# Editing a nanobody against a DUF465 protein

The target is a DUF465 domain-containing protein from Thermodesulfobacteriota.

Target sequence: MEPRDEAIAKILVKESEEFRREMEAHQRYERILEELNRRPHLTPEEEMERKKIQKLKLAGKDRMARMILAYRKAHPEVGS

Starting nanobody, numbered sequentially rather than by an antibody scheme: EVQLVESGGGLVQAGGSLRLSCVASGIDISDNLIAWYRQPPGNERDWVATIFNRYKQYADSVKGRFTVSRDNAKNTLYLQMNSLEPEDTATYYCWDEGRSIWGQGTLVTVSS

Folding the sequences together gives this model.
């Protein structure tokens, strides 16, 4: 994450309920992935579950990135 | 069009139980992560529980009292709430993590 975007993310954590929810959801996905990644072998079902959680995690990151971009466009002096 | 519709809310005395439902349309709940949130009067929405296949996660405040489950054939998510406390009073929502879509909410009031 770029330093400017990281600064905006800190602002959004304080100012946006929606951004906080996405951040918290991301942390919940991370916990599931950490559990799966500790296992030496995954069943085919567990591999599919990992891929699904990875996709959901990426979708949430994409929504957060869009919120950061929208904030940056509305506040061009932040992190410039 | 994706819609989530919550139901099953009502007035219950402390120590009582309720079962909430969230019926989804336009998406398949077996392929999506859907969570329960609640909004106490005058507060932000707080995360309650999430289900994905066998993975169930709960907020600390509801662990041991609430159980999330699903019925894929009915495309429905459930929240079984036991040992209800007045602090559980809130409007309960389901939320589609992948699309960031909310239901309309169902009100739960727990009287002492």
């Amino acid at each position: 994450m770029e330093p400017r975007d990281e600064a905006i993310a800190k602002i959004l954590v304080k100012e946006s309920e929606e951004f906080r929810r996405e951040m918290e959801a991301h942390q919940r996905y991370e916990r599931i992935l950490e559990e799966l990644n500790r296992r030496p072998h995954l069943t085919p079902e567990e591999e599919m579950e990992r891929k699904k959680i990875q996709k959901l995690k990426l979708a949430g990151k994409d929504r957060m990135a869009r919120m950061i971009l929208a904030y940056r466009k509305a506040h061009p002096e932040v992190g410039s | 069009e994706v819609q989530l519709v919550e139901s099953g809310g009502g007035l219950v005395q402390a120590g009582g139980s309720l079962r909430l439902s969230c019926v989804a349309s336009g998406i398949d709940i077996s392929d999506n992560l859907i969570a329960w949130y609640r909004q106490p009067p005058g507060n932000e929405r707080d995360w309650v529980a999430t289900i994905f296949n066998r993975y169930k996660q709960y907020a600390d405040s509801v662990k041991g009292r609430f159980t999330v489950s699903r019925d894929n054939a009915k495309n429905t998510l459930y929240l079984q709430m036991n040992s209800l406390e007045p602090e559980d009073t809130a409007t309960y929502y389901c939320w589609d993590e992948g699309r960031s879509i909310w239901g309309q909410g169902t009100l739960v009031t727990v009287s002492s």

All structures and effects on binding are computed from a prediction of the interface, not measured.

## The CDR1 and CDR2 loops

Problem 1. Arg54 in the binder's CDR2 forms salt bridges with target Glu46 and Glu49, close to the target's like-charged Arg39. What does R54G do?

Solution. It ranks worse than the parent sequence, the best design so far. Gly54 makes no steady contact, and binder Gln57 loses its packing against target Ile32. Glycine may loosen the loop, so the lost salt bridges need not be the cause.

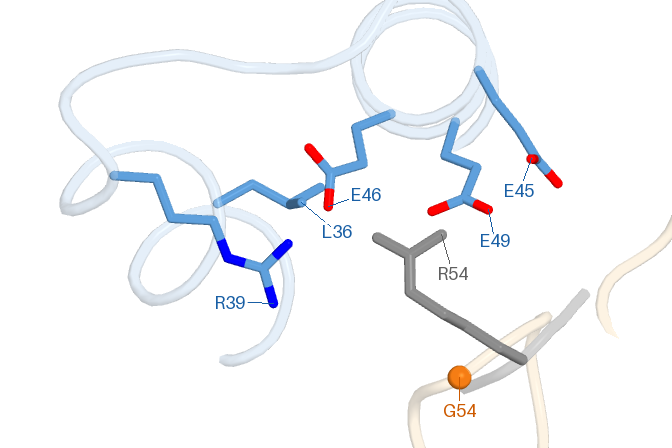
R54G near target Arg39, Glu46 and Glu49, with the old side chain gray, the new one orange and target residues blue. Each close-up shows one of several predicted models, with close polar atoms joined by dashes; the discussion ignores those that don't recur across predictions.

Problem 2. Asp31 in CDR1 hydrogen-bonds to target Lys52 through its backbone. How does the longer acid of D31E fare?

Solution. It ranks about the same and is not kept. Glu31 only grazes Lys52, suggesting that the hydrogen bond contributes little.

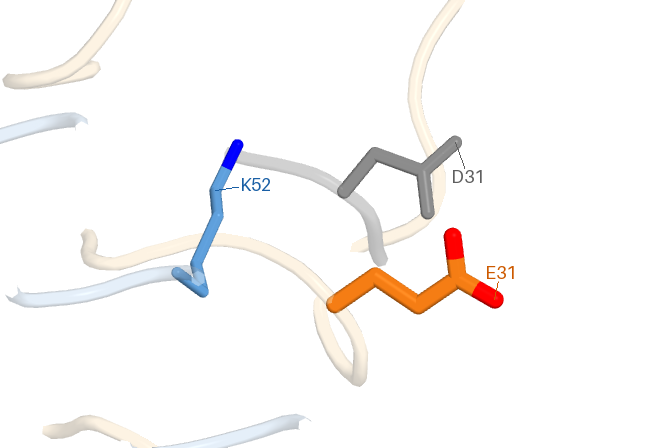
D31E beside target Lys52.

Problem 3. R54K keeps the positive charge with which binder Arg54 pairs with target Glu46 and Glu49. Does the exchange matter?

Solution. The calculation has no clear preference, so arginine stays. Lys54 remains near target Arg39 and bridges only to Glu46, so pairing with both glutamates appears unnecessary.

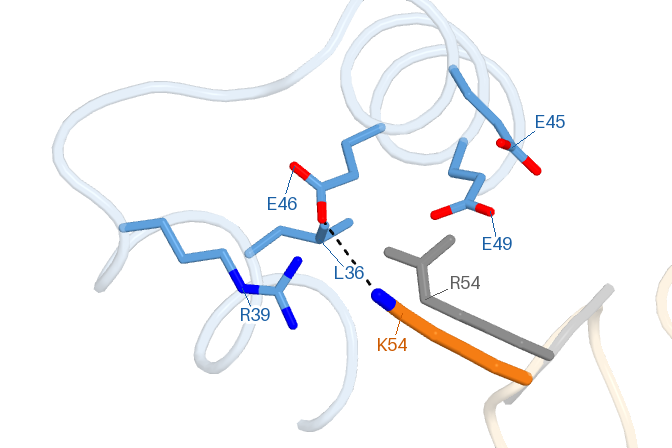
R54K with target Arg39, Glu46 and Glu49.

Problem 4. What if R54Y replaces the same salt-bridging arginine with an aromatic ring?

Solution. The edit is computed to be unfavorable. Tyr54 cannot be placed reliably, so no contacts explain the result, though a bulky ring may suit this charged patch poorly.

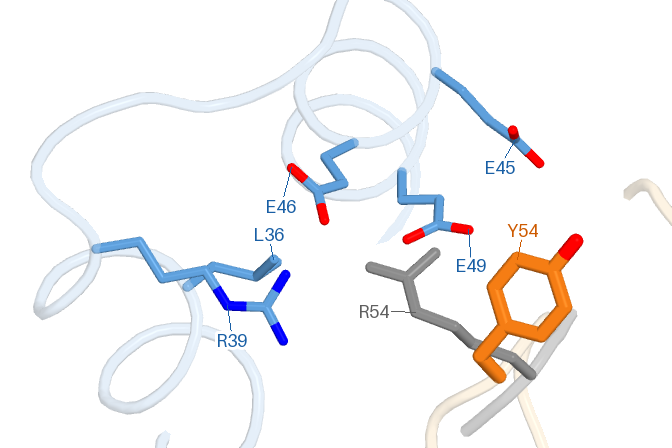
R54Y with target Arg39, Glu46 and Glu49.

Problem 5. Leu33 in CDR1 rests against target Tyr29 and Leu56. What follows when L33I moves the side chain's branch point?

Solution. The ranking holds level, and leucine stays. Ile33 keeps Leu56 but loses Tyr29, while binder Gln57 slips off target Ile32. The packing here seems to tolerate a change of shape.

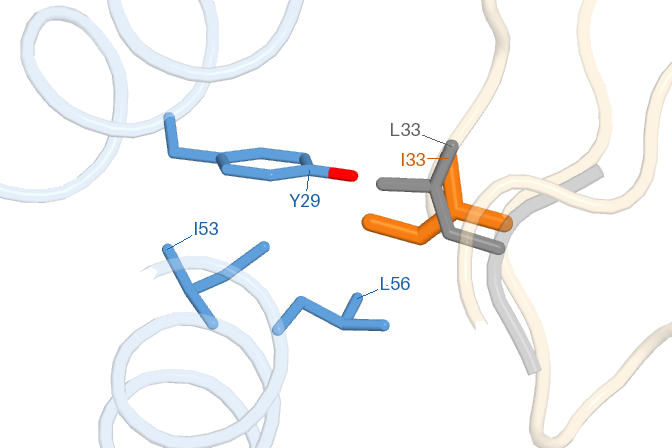
L33I among target Tyr29, Ile53 and Leu56.

Problem 6. R54M puts a long, uncharged side chain where binder Arg54 meets target Glu46 and Glu49. How does it compare?

Solution. It underperforms in silico. The modelled arrangement is too uncertain to give contacts, but a hydrophobic group may be ill suited to such polar surroundings.

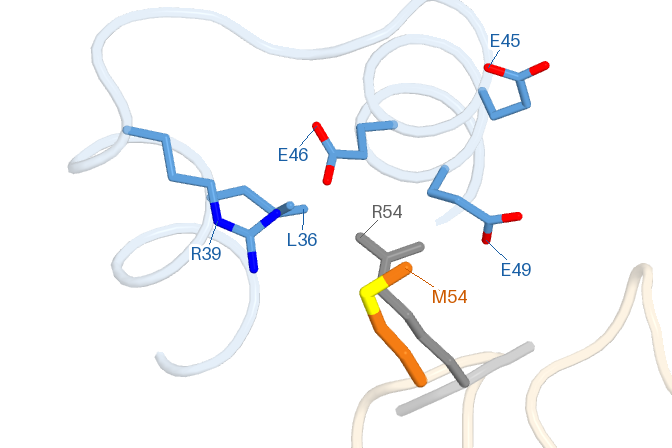
R54M with target Arg39, Glu46 and Glu49.

Problem 7. Tyr55 in CDR2 lies against the target's hydrophobic Ile32 and Leu36. What is the effect of Y55V?

Solution. The design is predicted to bind more weakly. Val55 touches Ile32 but not Leu36, probably because it is too short to span two residues a helical turn apart.

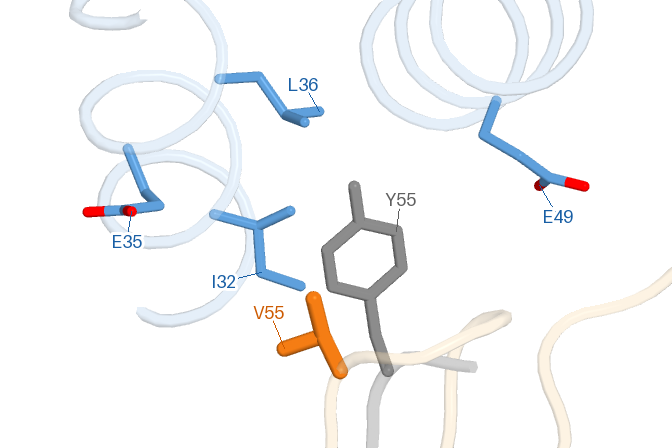
Y55V facing target Ile32, Glu35 and Leu36.

Problem 8. Ile34 in CDR1 has no steady contact with the target. What comes of swapping it for its isomer in I34L?

Solution. The design ranks better and becomes the parent sequence. Leu34 makes no steady contact either, and binder Asp31 loses its backbone bond to target Lys52. The contacts do not explain the gain; altered packing within the nanobody is one possibility.

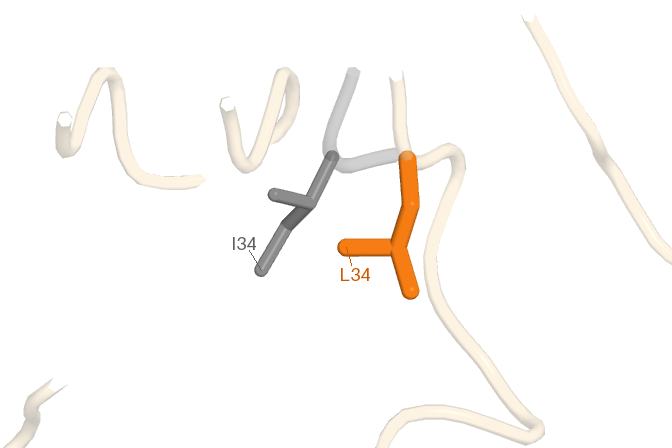
I34L, with no target residue close enough to draw.

## CDR3 and the surface around target Lys52

Problem 9. Gly98 in CDR3 only brushes target Leu56. How does G98D, which adds a short acidic side chain, affect the design?

Solution. Binding is predicted to be tighter, and G98D joins I34L in the parent sequence. Asp98 packs against target Lys52 and forms a salt bridge with it. Binder Asp31 regains its bond to that lysine, and binder Arg45 packs against target Glu17. The charge pair may help, but simply replacing a flexible glycine could steady the loop.

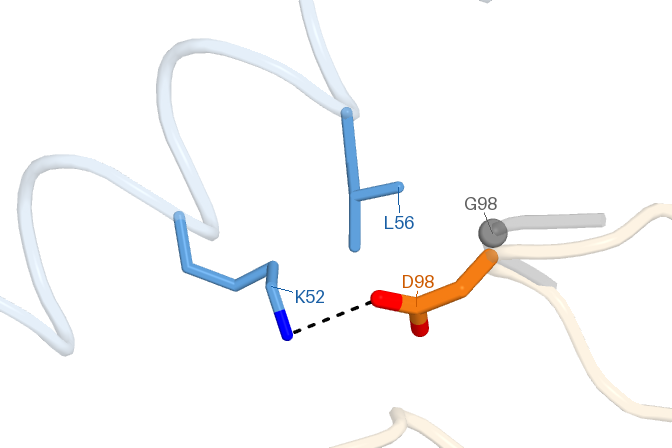
G98D beside target Lys52 and Leu56.

Problem 10. Asn53 in CDR2 touches target Glu49 and hydrogen-bonds to it. What happens with N53F?

Solution. The edit is computed to be neutral and is set aside. Phe53 lies against target Met48 and Glu49 without the hydrogen bond. Binder Asp98 gains packing with target Leu56, while binder Arg45 loses its packing with target Glu17. These gains and losses may cancel.

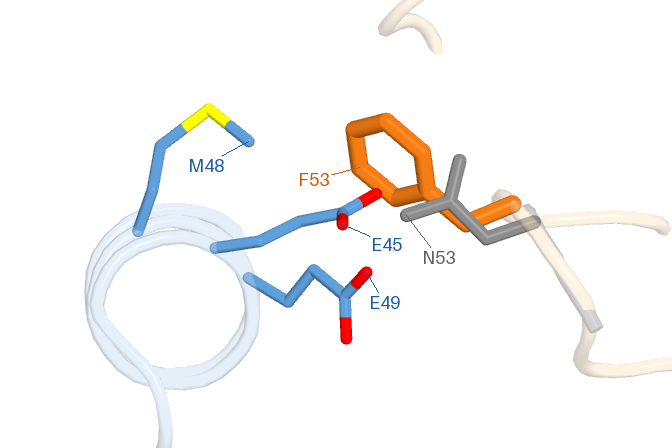
N53F near target Glu45, Met48 and Glu49.

Problem 11. Ser100 in CDR3 makes no lasting contact with the target. What does the long, positive side chain of S100R do?

Solution. It outperforms the parent sequence in silico and is carried forward. Arg100 forms a salt bridge with target Glu22 and lies against target Arg63 despite their like charges. Binder Arg45 loses its packing with target Glu17, but reaching these additional partners probably outweighs that.

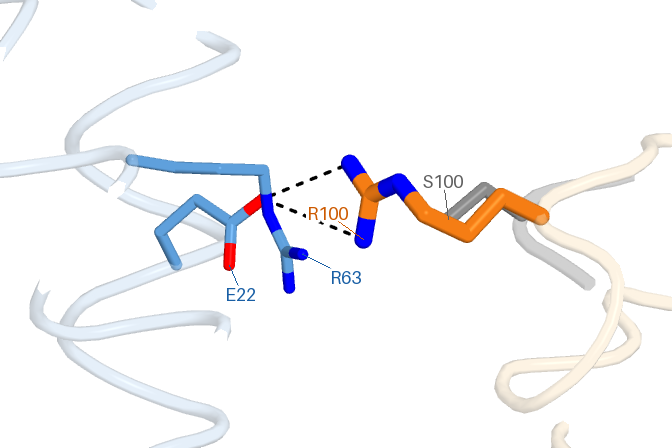
S100R with target Glu22 and Arg63.

Problem 12. Binder Asp98 pairs with target Lys52. What happens when D98Q removes its charge?

Solution. Predicted binding is about the same, so aspartate stays. Gln98 packs against target Lys52 and Leu56. Binder Glu97 trades its salt bridge with target Arg63 for one with Arg28 and leaves Leu56, while binder Arg100 gains a bridge to target Glu18. The Lys52 pairing seems replaceable.

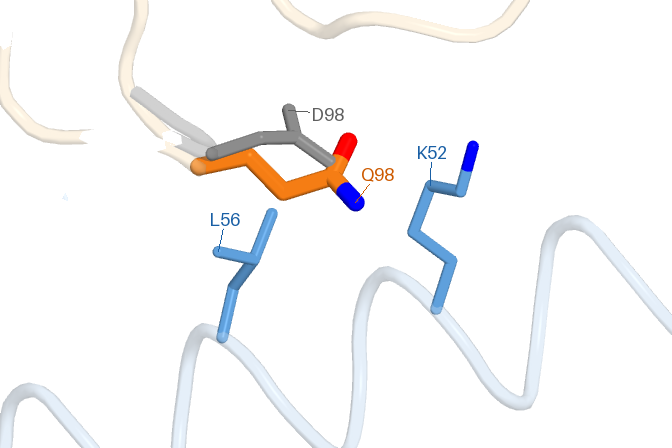
D98Q beside target Lys52 and Leu56.

Problem 13. The backbone of binder Asp31 bonds to target Lys52. Does turning its acid into an amide with D31N matter?

Solution. The design ranks level with the parent sequence, which stands. Asn31 makes the same backbone bond, so the charge appears dispensable.

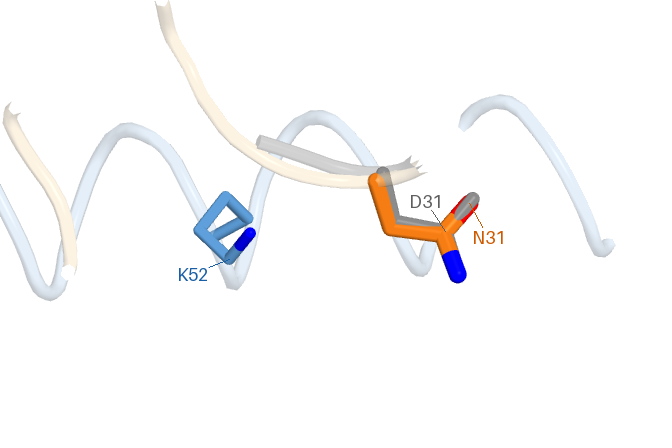
D31N beside target Lys52.

Problem 14. What if D31S shortens that same binder residue next to target Lys52?

Solution. The calculation neither favors nor disfavors it, and it is not adopted. Ser31 also keeps the bond, as is plausible for a contact made by the main chain.

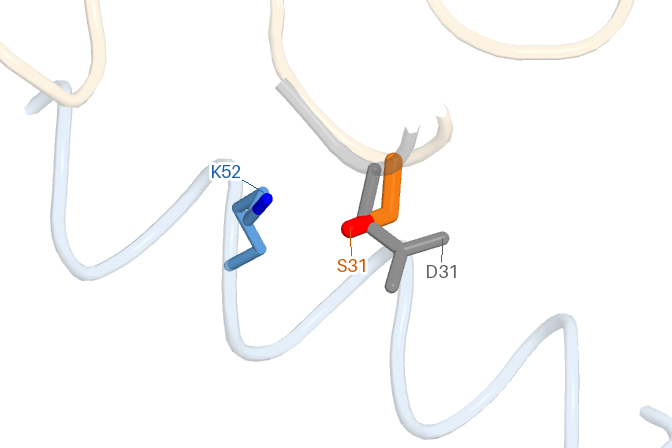
D31S beside target Lys52.

Problem 15. D98A cuts binder Asp98, the salt-bridge partner of target Lys52, down to a methyl group. How does it rank?

Solution. It ranks about the same, leaving the parent sequence unchanged. Ala98 just skims target Leu56. Binder Arg100 gains a bridge to target Glu18, and binder Glu97 loses its bridge to target Arg63. With Arg100 present, at least, position 98 seems not to need a charge.

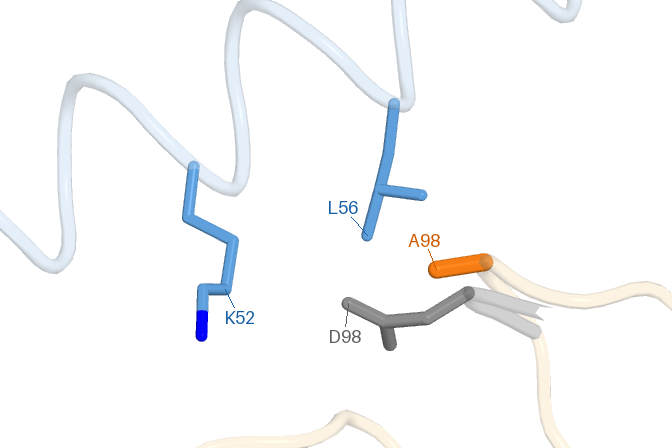
D98A beside target Lys52 and Leu56.

## The helical face from target Tyr29 to Arg63

Problem 16. Phe52 in CDR2 sits against target Glu49, Lys52 and Ile53. What does the added hydroxyl of F52Y change?

Solution. The ranking hardly moves, and phenylalanine is retained. Tyr52 touches the same residues, suggesting that the shared ring does the work.

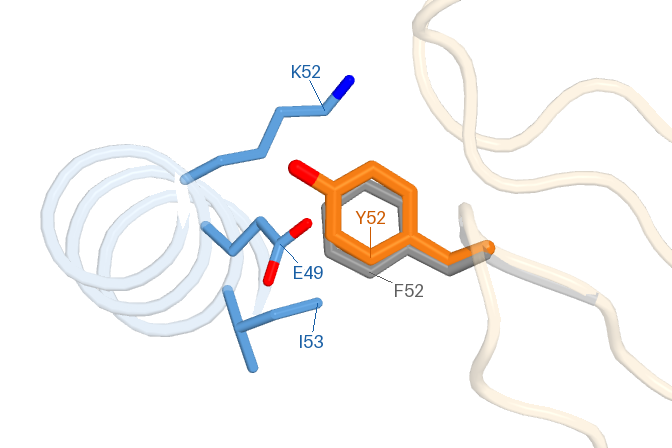
F52Y against target Glu49, Lys52 and Ile53.

Problem 17. Binder Tyr55 now covers target Ile32, Glu35 and Leu36. How does the smaller, more polar ring of Y55H fare?

Solution. It performs comparably in silico and is not kept. His55 touches Ile32 and Leu36 and hydrogen-bonds to target Glu35 and Glu49. Unlike valine, both rings reach Leu36, which may be what matters.

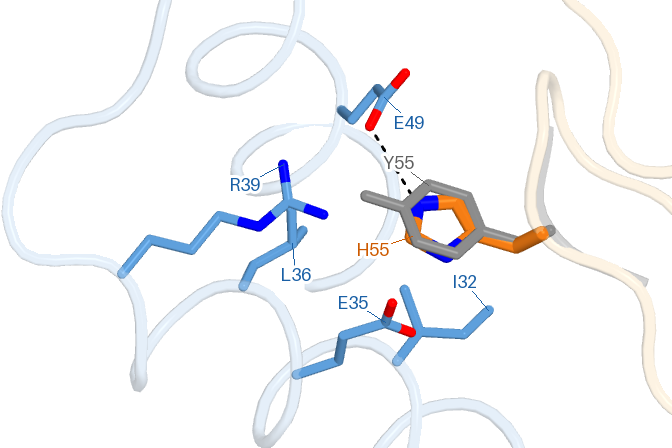
Y55H with target Ile32, Glu35, Leu36 and Glu49.

Problem 18. Glu97 in CDR3 hydrogen-bonds to the target's Tyr29, packs against its Tyr29 and Leu56, and pairs with its Arg63, but lies near its like-charged Glu22. What does E97L do?

Solution. The design ranks far worse. Leu97 packs against target Ala25 and Tyr29 but makes neither polar link. Among other shifts, binder Tyr37 switches its hydrogen bond from target Arg28 to Glu24. Since the Arg63 bridge disappears without penalty in D98Q and D98A, the likelier cause is losing the Tyr29 bond, or both links together.

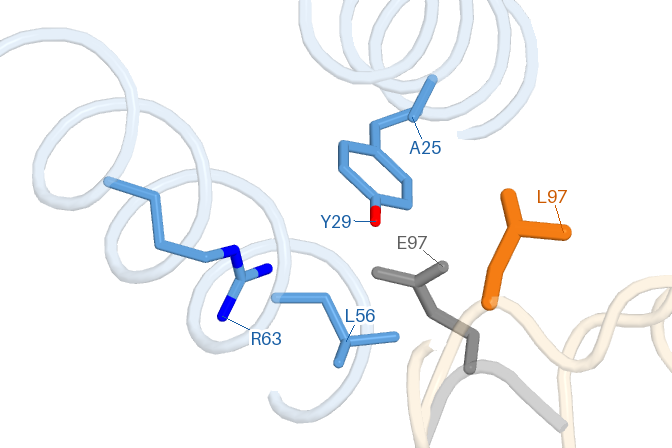
E97L among target Ala25, Tyr29, Leu56 and Arg63.

Problem 19. Binder Arg54, still near target Arg39, now bridges only to target Glu49. What is the effect of R54S?

Solution. It ranks about the same, and arginine stays. Ser54 has no steady contact, so the salt bridge appears optional. This position may simply prefer a polar side chain, although the glycine, tyrosine and methionine trials use an earlier parent sequence.

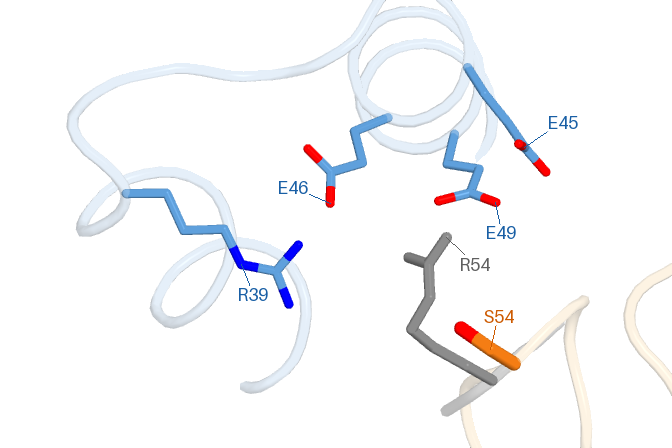
R54S with target Arg39, Glu46 and Glu49.

## The whole interface

The best design carries I34L/G98D/S100R. It ranks far better than the starting nanobody, and its interface is predicted with confidence.

Final sequence: EVQLVESGGGLVQAGGSLRLSCVASGIDISDNLLAWYRQPPGNERDWVATIFNRYKQYADSVKGRFTVSRDNAKNTLYLQMNSLEPEDTATYYCWDEDRRIWGQGTLVTVSS

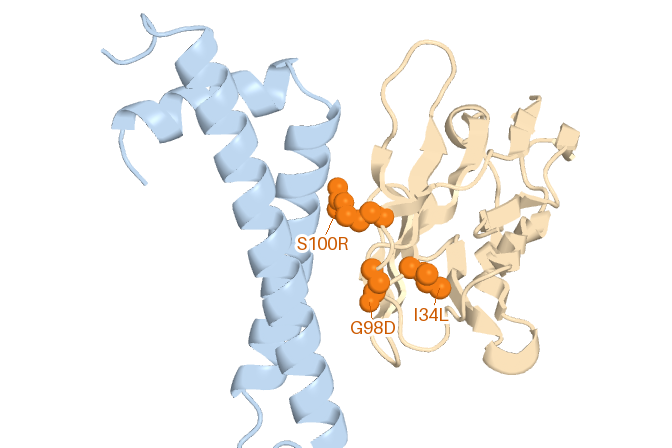
The final complex, with the target pale blue, the binder pale orange and the side chains of I34L/G98D/S100R as orange spheres.

The predictions favor a binder that covers the hydrophobic patches of the target's helices and offers polar partners nearby. In CDR3, they favor Glu97 against target Tyr29 and Arg63, Arg100 reaching target Glu22, and aspartate over glycine at 98, where glutamine or alanine serves equally once Arg100 is present. In CDR1, they prefer leucine at 34, accept leucine or isoleucine at 33, and tolerate several polar residues at 31.

In CDR2, the favored designs hold a ring at 52 against target Ile53 and Lys52, and another at 55 spanning target Ile32 and Leu36. The binder's framework residues Tyr37, Glu44, Trp47 and Trp102 also meet the target's Arg20, Arg21 and Arg28, though no trial tests them.

The calculation disfavors glycine, tyrosine or methionine at binder position 54, valine at 55 and, most strongly, leucine in place of the hydrogen-bonding acid at 97.